# Side-chain requirements of a minibinder for a Brevibacillus DinB-like protein

The target was a DinB-like domain-containing protein from Brevibacillus, and the sequence used may represent one domain of it. Its binding site comprised a pair of strands, the turn joining them, and neighbouring loops and helices.

Target sequence: MVKRLIEDYANGSEKLRRSIHGLTTEEMSFKPGPEKWSIHEIIVHICDAEIVGVQRMKKVLAEDRPLLTGYDQDAWARSLGYSQQNAERALQLFQLLREEMASVLQRVKDEEWGREGIHTEAGPLSLLQLLERYVNHVHDHLAQIERVKAAYAAR

Starting minibinder, 88 residues: MTEEMERIVALAKAGDLEEAVLEMFRALKEGRPELVPVVMKIFEEHPNLRELSQALAEEIGPQGGEDSEEAVKTAARRVLAERKRAAS

Predicted complex (target, then binder):
């Protein structure tokens, strides 16, 4: 079960690349509503969320019950200029982060999957729960990307 | 144990689990790492509070910053109501 979860995690970049393959700059930049992200912004967000996620999982493995702070993802999208960032470079970084983290996870001992940190808005989360959440995060955003594509087609 | 943590324990013992978990999250958001061992001990000693926290994590999603405090309160009330019905 864990081996399949790590494989699903590692495959996230390929799924994202397929999801955006062949999209024009116009479609990538399309915002489906005034407070909604474009596909371009979603890709940059996924990379930043992965930076946070890799840090969280490494802390849980290396530290005794670390604090895992939340962050304001909309403030990051605005303040860091997501629409102006290079989405392809973000996706390359996301791929490397997941490849490196998957290598670390492959060496995690069975008893270590229960190690926990304390999330400021979710309470205790085990390493296994963190991995599950980051796998689901990509799946949720893949569905979001499909909704933006549909909105673009219907415009 | 600080006065904040003593209040959280008192709320949990009284069955005021919604307020106990909200007070705990408010304290954690202040970013004081020294509170973590105390919070973990509270969760160990009060399994019903830990269970509520886990159910909220499933309800709210992975990023924590996506929902307002009002959305967290609404989810907590719904989870607690569902647990009371299941227990009857």
């Amino acid at each position: 079960m864990v081996k399949r979860l790590i494989e699903d995690y590692a495959n996230g970049s390929e799924k994202l690349r397929r999801s955006i393959h062949g999209l024009t700059t116009e479609e990538m930049s399309f915002k489906p509503g005034p407070e909604k992200w474009s596909i371009h912004e979603i890709i940059v967000h996924i990379c930043d969320a992965e930076i946070v996620g890799v840090q969280r999982m490494k802390k849980v493995l290396a530290e005794d019950r670390p604090l895992l702070t939340g962050y304001d993802q909309d403030a990051w999208a605005r303040s860091l200029g997501y629409s102006q960032q290079n989405a392809e470079r973000a996706l390359q970084l996301f791929q490397l982060l997941r490849e490196e983290m998957a290598s670390v996870l492959q060496r995690v001992k069975d008893e270590e999957w229960g190690r926990e940190g304390i999330h400021t808005e979710a309470g205790p989360l085990s390493l296994l729960q963190l991995l599950e959440r980051y796998v689901n995060h990509v799946h949720d955003h893949l569905a979001q990307i499909e909704r933006v594509k549909a909105a673009y087609a219907a415009r | 144990m600080t006065e904040e943590m003593e209040r959280i324990v008192a709320l949990a013992k009284a069955g005021d689990l919604e307020e106990a978990v909200l007070e705990m999250f408010r304290a954690l958001k202040e970013g004081r790492p020294e509170l973590v061992p105390v919070v973990m001990k509270i969760f160990e000693e009060h399994p019903n509070l830990r269970e509520l926290s886990q159910a909220l994590a499933e309800e709210i999603g992975p990023q924590g910053g996506e929902d307002s405090e009002e959305a967290v309160k609404t989810a907590a009330r719904r989870v607690l109501a569902e647990r009371k019905r299941a227990a009857s």

No affinity was measured in this work; the structures and outcomes are all computed predictions.

In the starting model, binder residues Phe25, Leu28, Val36, Val39, Met40 and Phe43 formed a nonpolar face against a target surface that included Leu67, Ile118, Ala122 and Pro124. Binder Lys29 and Arg50 formed salt bridges with target Glu121 and Glu116, respectively, while the loop after binder helix 4 reached the target helix bearing Arg133 and His137. All changes were made in the binder, each variant being built on the running best.

## The helical face and the target's strands

The variant combining p.Phe25Lys, p.Lys29Pro, p.Arg50Lys and p.Gly64His seemed, in prediction, to bind less strongly than the starting design, which was retained. Phe25 had rested against target Thr120, Glu121 and Ala122, Lys29 and Arg50 had supplied the salt bridges, and Gly64 had only grazed the target. The variant could not be placed reliably, so its contacts were unknown. Proline at position 29 removed a positive charge and may have disturbed helix 2, while lysine was probably a poor substitute for the ring at position 25.

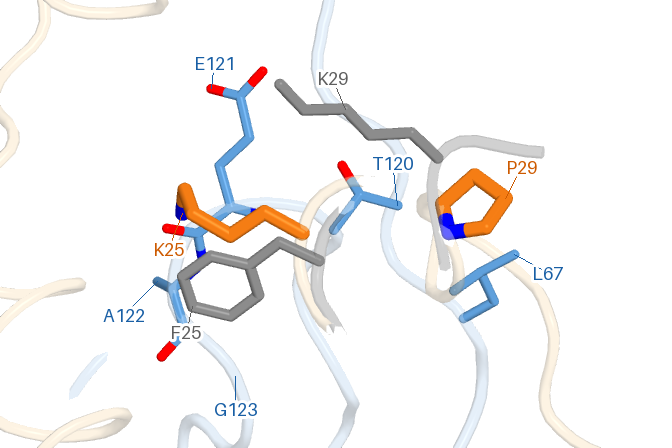
Changes p.Phe25Lys and p.Lys29Pro are overlaid on the earlier pose, with old side chains gray, new ones orange, and target Leu67 and Thr120 to Gly123 blue. These views use one predicted model apiece and draw its polar contacts as dashes; the text goes by what most predictions agree on, which may be fewer bonds.

Next came p.Leu28Met, p.Arg50Lys, p.Pro62Val and p.Gly64Ala, which were predicted to hurt binding and were not kept. Leu28 had lain against target Leu67, Ile118 and Thr120, Arg50 against Glu116 and Pro124, and Pro62 against Arg133 and His137. No dependable arrangement emerged for the new complex. Replacing both a proline and a glycine could have altered the loop's preferred shape, although the helical changes may also have contributed.

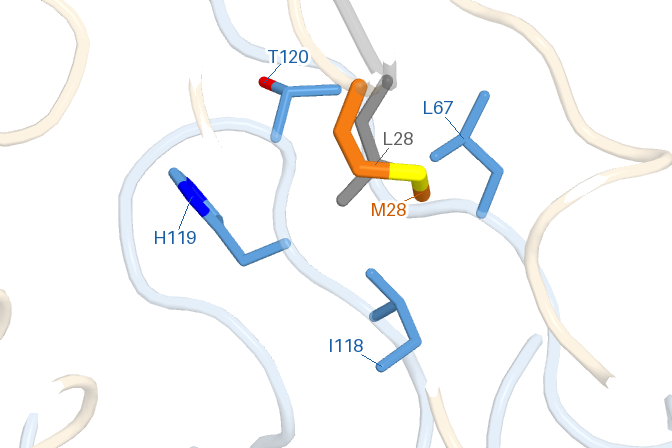
Change p.Leu28Met is shown beside target Leu67, Ile118, His119 and Thr120.

Introducing p.Pro33Lys, p.Met40Phe and p.Ile60Gln raised predicted binding, and this variant became the running best. Phe40 met the same target residues as methionine had, namely Arg65, Glu116, Ile118 and Pro124, and its broad, rigid ring may have filled that patch better. Whereas Ile60 had made no lasting contact, Gln60 hydrogen-bonded to the backbone of target Glu121 and leaned on Ala122. Lys33 merely brushed target Leu67. Elsewhere, binder Pro62 reached target Asn136 and binder Gln63 bonded to His141, while the Lys29 salt bridge and the packing of Glu66 were lost. No single change could be credited.

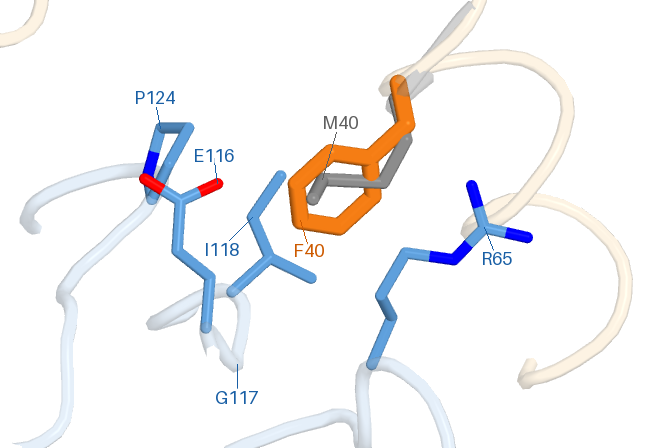
Change p.Met40Phe is shown among target Arg65, Glu116, Gly117, Ile118 and Pro124.

## Binder helix 4 and the adjoining loop

If tested, p.Arg32Tyr with p.Pro62Ile would be expected to come out behind the running best, and the pair was dropped. Arg32 had only skimmed target Leu67, but Pro62 had sat against Arg133, Asn136, His137 and Asp140. The variant's position on the target was uncertain. Together with the earlier valine, this suggested that a branched aliphatic residue could not reproduce proline's compact shape and backbone restraint, though neither replacement was tried alone.

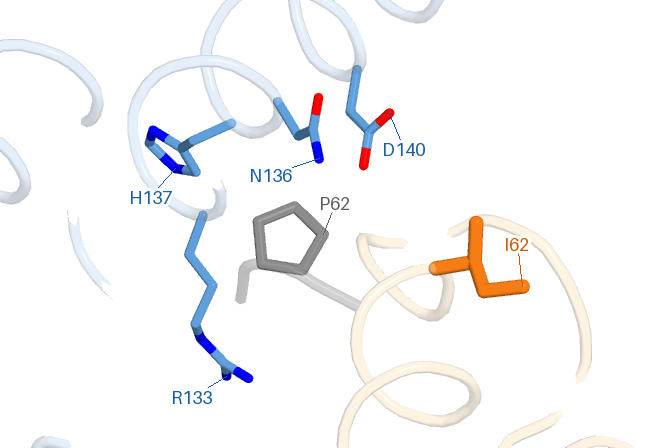
Change p.Pro62Ile is overlaid on the earlier pose beside target Arg133, Asn136, His137 and Asp140.

The variant with p.Ser53His and p.Gln54Thr appeared by computation to bind far less strongly than the running best and was set aside. Ser53 had lightly touched target Ala122, Gly123 and Pro124, while Gln54 had hydrogen-bonded to Gln129 and the backbone of Pro124. No reliable complex was obtained. Histidine may have been too bulky so close to the strand, and threonine, branched near the backbone, may have suited the helix poorly.

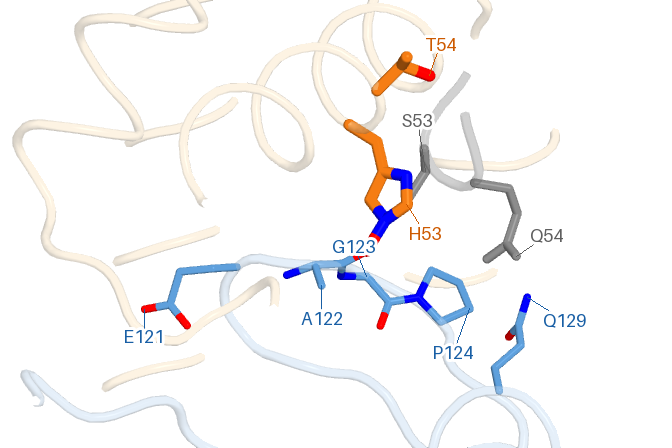
Changes p.Ser53His and p.Gln54Thr are shown with target Glu121 to Pro124 and Gln129.

The next pair, p.Leu28Phe and p.Gln63Ser, was predicted to hurt binding severely and was not retained. Leu28 had contacted target Ile118 and Thr120, and Gln63 had hydrogen-bonded to Gln73 and His141 while lying against His137. The new contacts could not be established. Serine was plausibly too short to reach these partners, and phenylalanine may have crowded the strand.

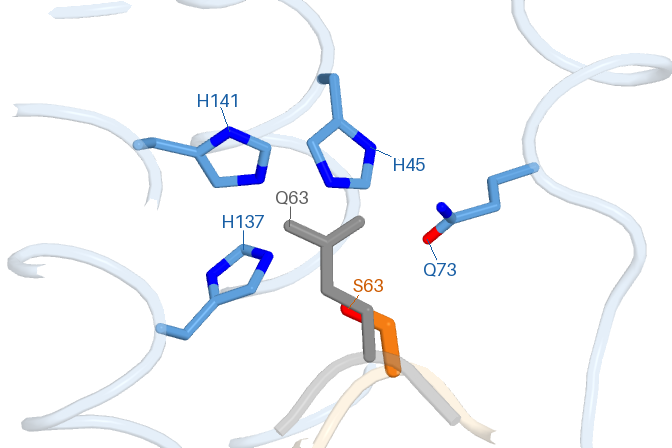
Change p.Gln63Ser is overlaid on the earlier pose near target His45, Gln73, His137 and His141.

Introducing p.Asn48Asp and p.Gln63Glu raised computed binding, and both were carried forward. Position 48 had no persistent target contact before or after. Glu63 lay against target Tyr71 and His137, without the hydrogen bonds glutamine had made. A carboxylate of similar reach might have suited this histidine-rich region, but the contacts did not themselves explain the gain.

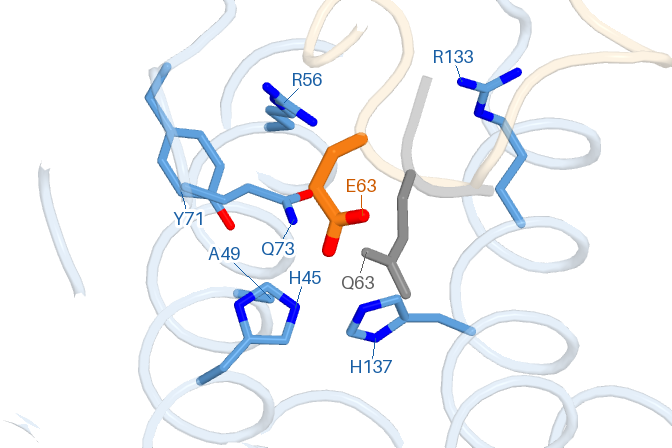
Change p.Gln63Glu is shown with target residues including His45, Arg56, Tyr71, Gln73 and His137.

## The aromatic residues and their surroundings

In a test, p.Phe43His with p.Glu63Ser would be expected to fall far behind the running best, which therefore stood. Phe43 had covered target Pro124, and Glu63 had met Tyr71 and His137. Modelling gave no trustworthy placement. This second large loss involving Ser63 was consistent with a need for length there, although the more polar histidine could also have weakened the packing against Pro124.

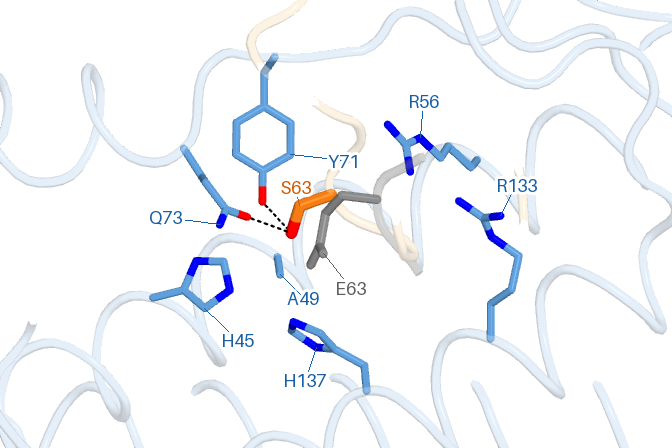
Change p.Glu63Ser is shown with target residues including His45, Tyr71, Gln73 and His137.

The variant bearing p.Phe25Tyr, p.Val36Ile, p.Glu66Phe and p.Asp67Asn seemed, as modelled, to bind much less strongly than the running best and was discarded. Phe25 had rested on the target's turn and Val36 on its Arg65, Leu67 and Ile118, whereas binder Glu66 and Asp67 were peripheral. The added hydroxyl at position 25 or extra carbon at position 36 may have spoiled a close fit, but no dependable structure was available to check this.

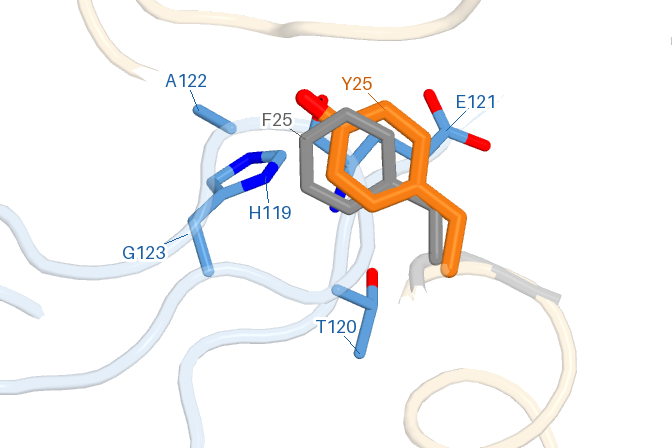
Change p.Phe25Tyr is shown against target His119 to Gly123.

The combination of p.Phe40Leu, p.Ala57Gly, p.Gln60Met and p.Asp67Leu was predicted to harm binding greatly and was not adopted. Its binding geometry was unresolved. It removed the ring beside target Ile118 and Pro124, as well as the amide that had bonded to the Glu121 backbone. Glycine may also have loosened helix 4 where the Ala57 backbone had bonded to target Arg133. Asp67 had made only a glancing contact.

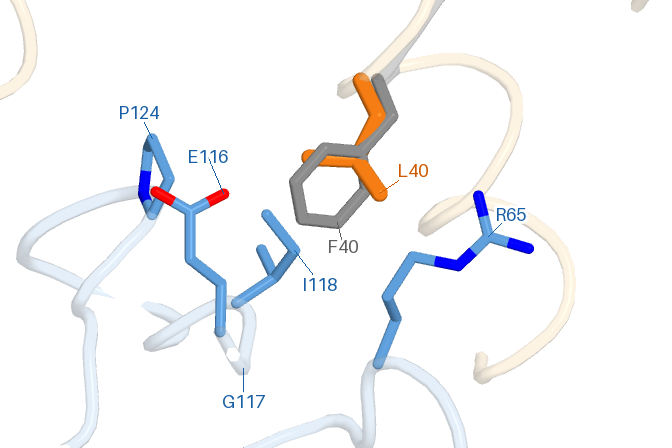
Change p.Phe40Leu is shown among target Arg65, Glu116, Gly117, Ile118 and Pro124.

Introducing p.Leu22Val and p.Met24Ile increased predicted binding, giving a new running best. Neither of these helix 2 positions made sustained contact with the target, before or after, so direct contacts offered no explanation. An adjustment of the binder's own packing near Phe25 was one possibility.

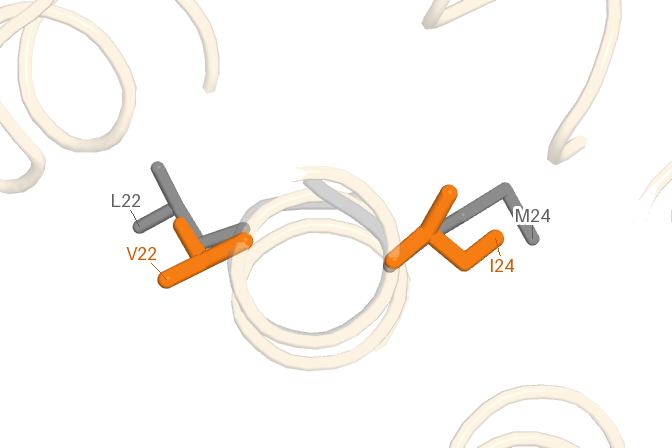
Changes p.Leu22Val and p.Met24Ile are shown, with no target residue close enough to be drawn.

If tested, p.Phe25Tyr with p.Gln60Tyr would be expected to trail the running best, and neither was kept. Tyr25 contacted target Thr120 and Glu121, where phenylalanine had contacted Glu121 and Ala122. Tyr60 lost glutamine's hold on Ala122 and the Glu121 backbone. Binder Leu28, Lys29 and Ser53 also lost contacts around this turn, while Gln54 and Asp67 gained some elsewhere. A poorer fit at the turn probably outweighed those additions.

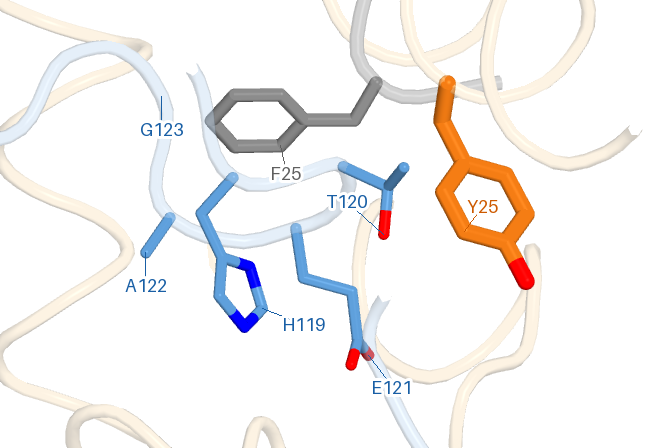
Change p.Phe25Tyr is shown beside target His119, Thr120, Glu121, Ala122 and Gly123.

## The loop and the target's histidines

The variant with p.Gln54Asp, p.Glu66Lys, p.Glu82Arg and p.Lys84Arg appeared, in prediction, to bind more strongly than the running best and replaced it. Lys66 settled against target Gln73, where glutamate had made no steady contact, and positions 82 and 84 stayed out of the interface. Asp54 gave up glutamine's hydrogen bonds to target Pro124 and Gln129, suggesting that their loss alone would not explain the earlier Thr54 variant. Binder Glu63 left target Tyr71 and gained hydrogen bonds to His45 and His137, and binder Pro62 regained contact with Asn136. This reseating of the loop may have supplied the benefit, though the change responsible was not isolated.

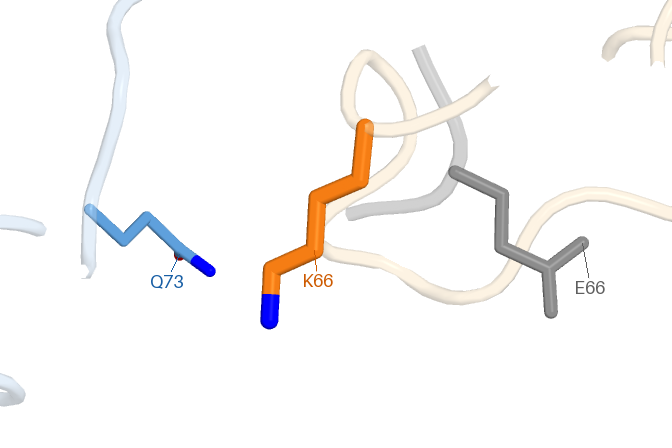
Change p.Glu66Lys is shown beside target Gln73.

Next came p.Phe43Leu with p.Glu63Trp, which hurt computed binding and was not carried forward. Leu43 still touched target Pro124. Glu63 had hydrogen-bonded to target His45, His137 and His141, whereas tryptophan lay against Leu130, Arg133 and Tyr134. Binder Gln60 also lost a bond to target Arg133, and Pro62 its contact with His137. The new packing apparently did not compensate for the polar network.

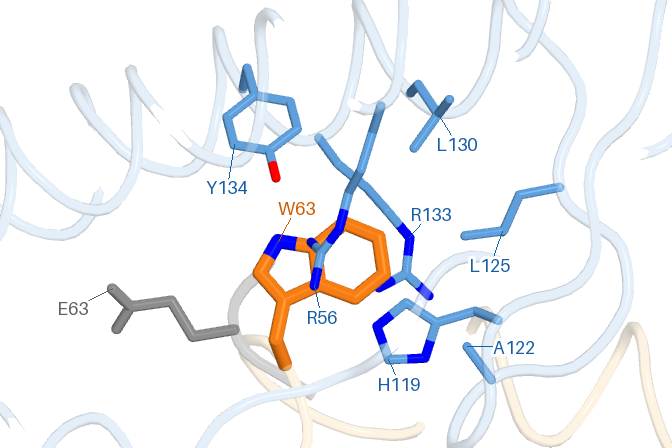
Change p.Glu63Trp is shown with target residues including Leu130, Arg133 and Tyr134.

## Helical packing around target Ile118 and Ala122

Introducing p.Val39Ala and p.Ala55Gly lowered predicted binding, leaving the running best in place. Valine had pressed against target Ile118, which alanine scarcely reached. Position 55 made no steady contact in either form, but glycine may have destabilized its helix. Binder Phe25, Phe40 and Phe43 gained contacts, seemingly too little to offset these costs and the losses of Gln60 and Pro62 along the target helix.

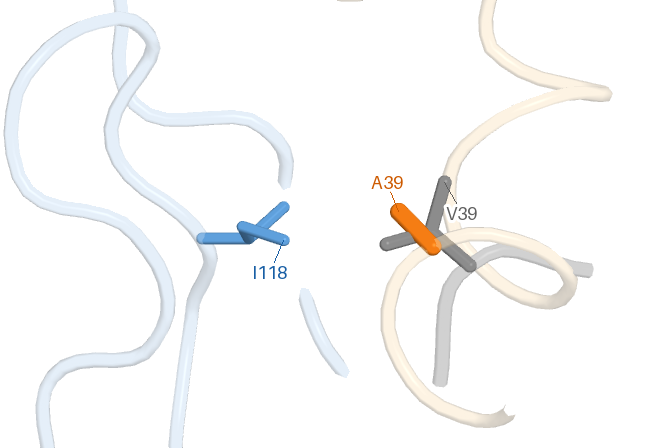
Change p.Val39Ala is shown beside target Ile118.

If tested, p.Phe40Arg with p.Ala57Glu would be expected to finish far behind the running best, and the pair was rejected. Phe40 had covered target Ile118 and Pro124 between Arg65 and Glu116, while Ala57 had fitted against Ala122 and bonded through its backbone to Arg133. No credible binding arrangement resulted. Both changes put charge where nonpolar side chains had packed, which was probably costly to bury.

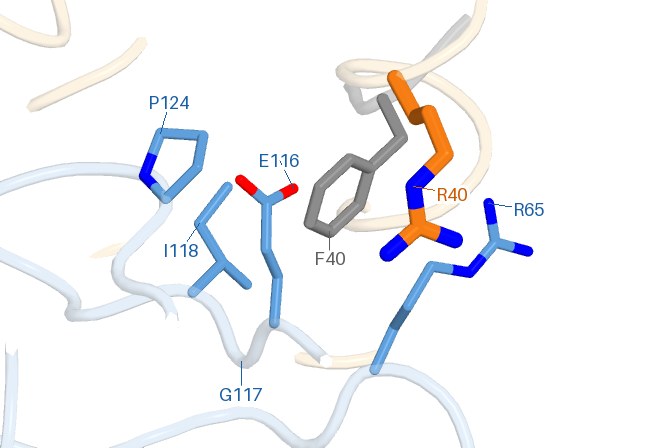
Change p.Phe40Arg is overlaid on the earlier pose among target Arg65, Glu116, Gly117, Ile118 and Pro124.

## The interface as a whole

The best design overall carried p.Leu22Val, p.Met24Ile, p.Pro33Lys, p.Met40Phe, p.Asn48Asp, p.Gln54Asp, p.Ile60Gln, p.Gln63Glu, p.Glu66Lys, p.Glu82Arg and p.Lys84Arg. It was predicted to bind far better than the starting design, and its interface was modelled with confidence.

Final sequence: MTEEMERIVALAKAGDLEEAVVEIFRALKEGRKELVPVVFKIFEEHPDLRELSDALAEEQGPEGGKDSEEAVKTAARRVLARRRRAAS

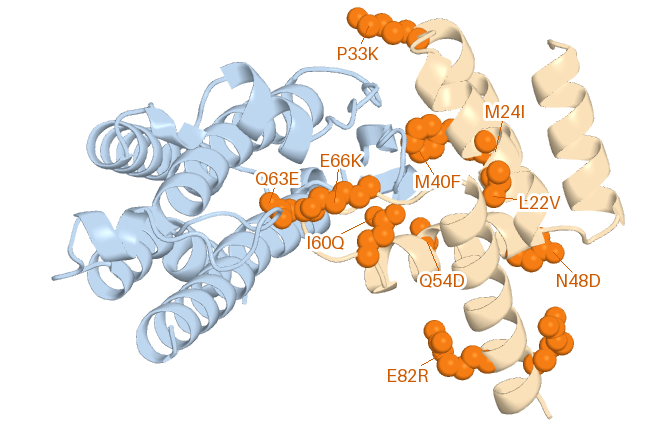
The whole final complex is shown with the target pale blue, the binder pale orange, and side chains that differ from the start as orange spheres.

Because every variant combined changes, preferences at single positions remained inferences. Over the target's strands and adjacent loops, the predictions favored a nonpolar binder face, with phenylalanine at positions 25, 40 and 43, leucine at 28, and valine at 36 and 39. Binder Lys29 and Arg50 flanked this face, pairing with target Glu121 and Glu116, and the small Ala57 fitted against target Ala122.

In the binder's loop, the predictions favored Gln60 to bond with the target's Glu121 backbone and Arg133, Pro62 to sit on the target helix, and Glu63 to reach target His45, His137 and His141, with Lys66 beside target Gln73. They disfavored variants that put charged or more polar groups into the nonpolar face, resized its aliphatic residues, introduced glycine or proline into helices, added bulk at position 53, replaced Gln60 or Pro62, or placed serine or tryptophan at position 63.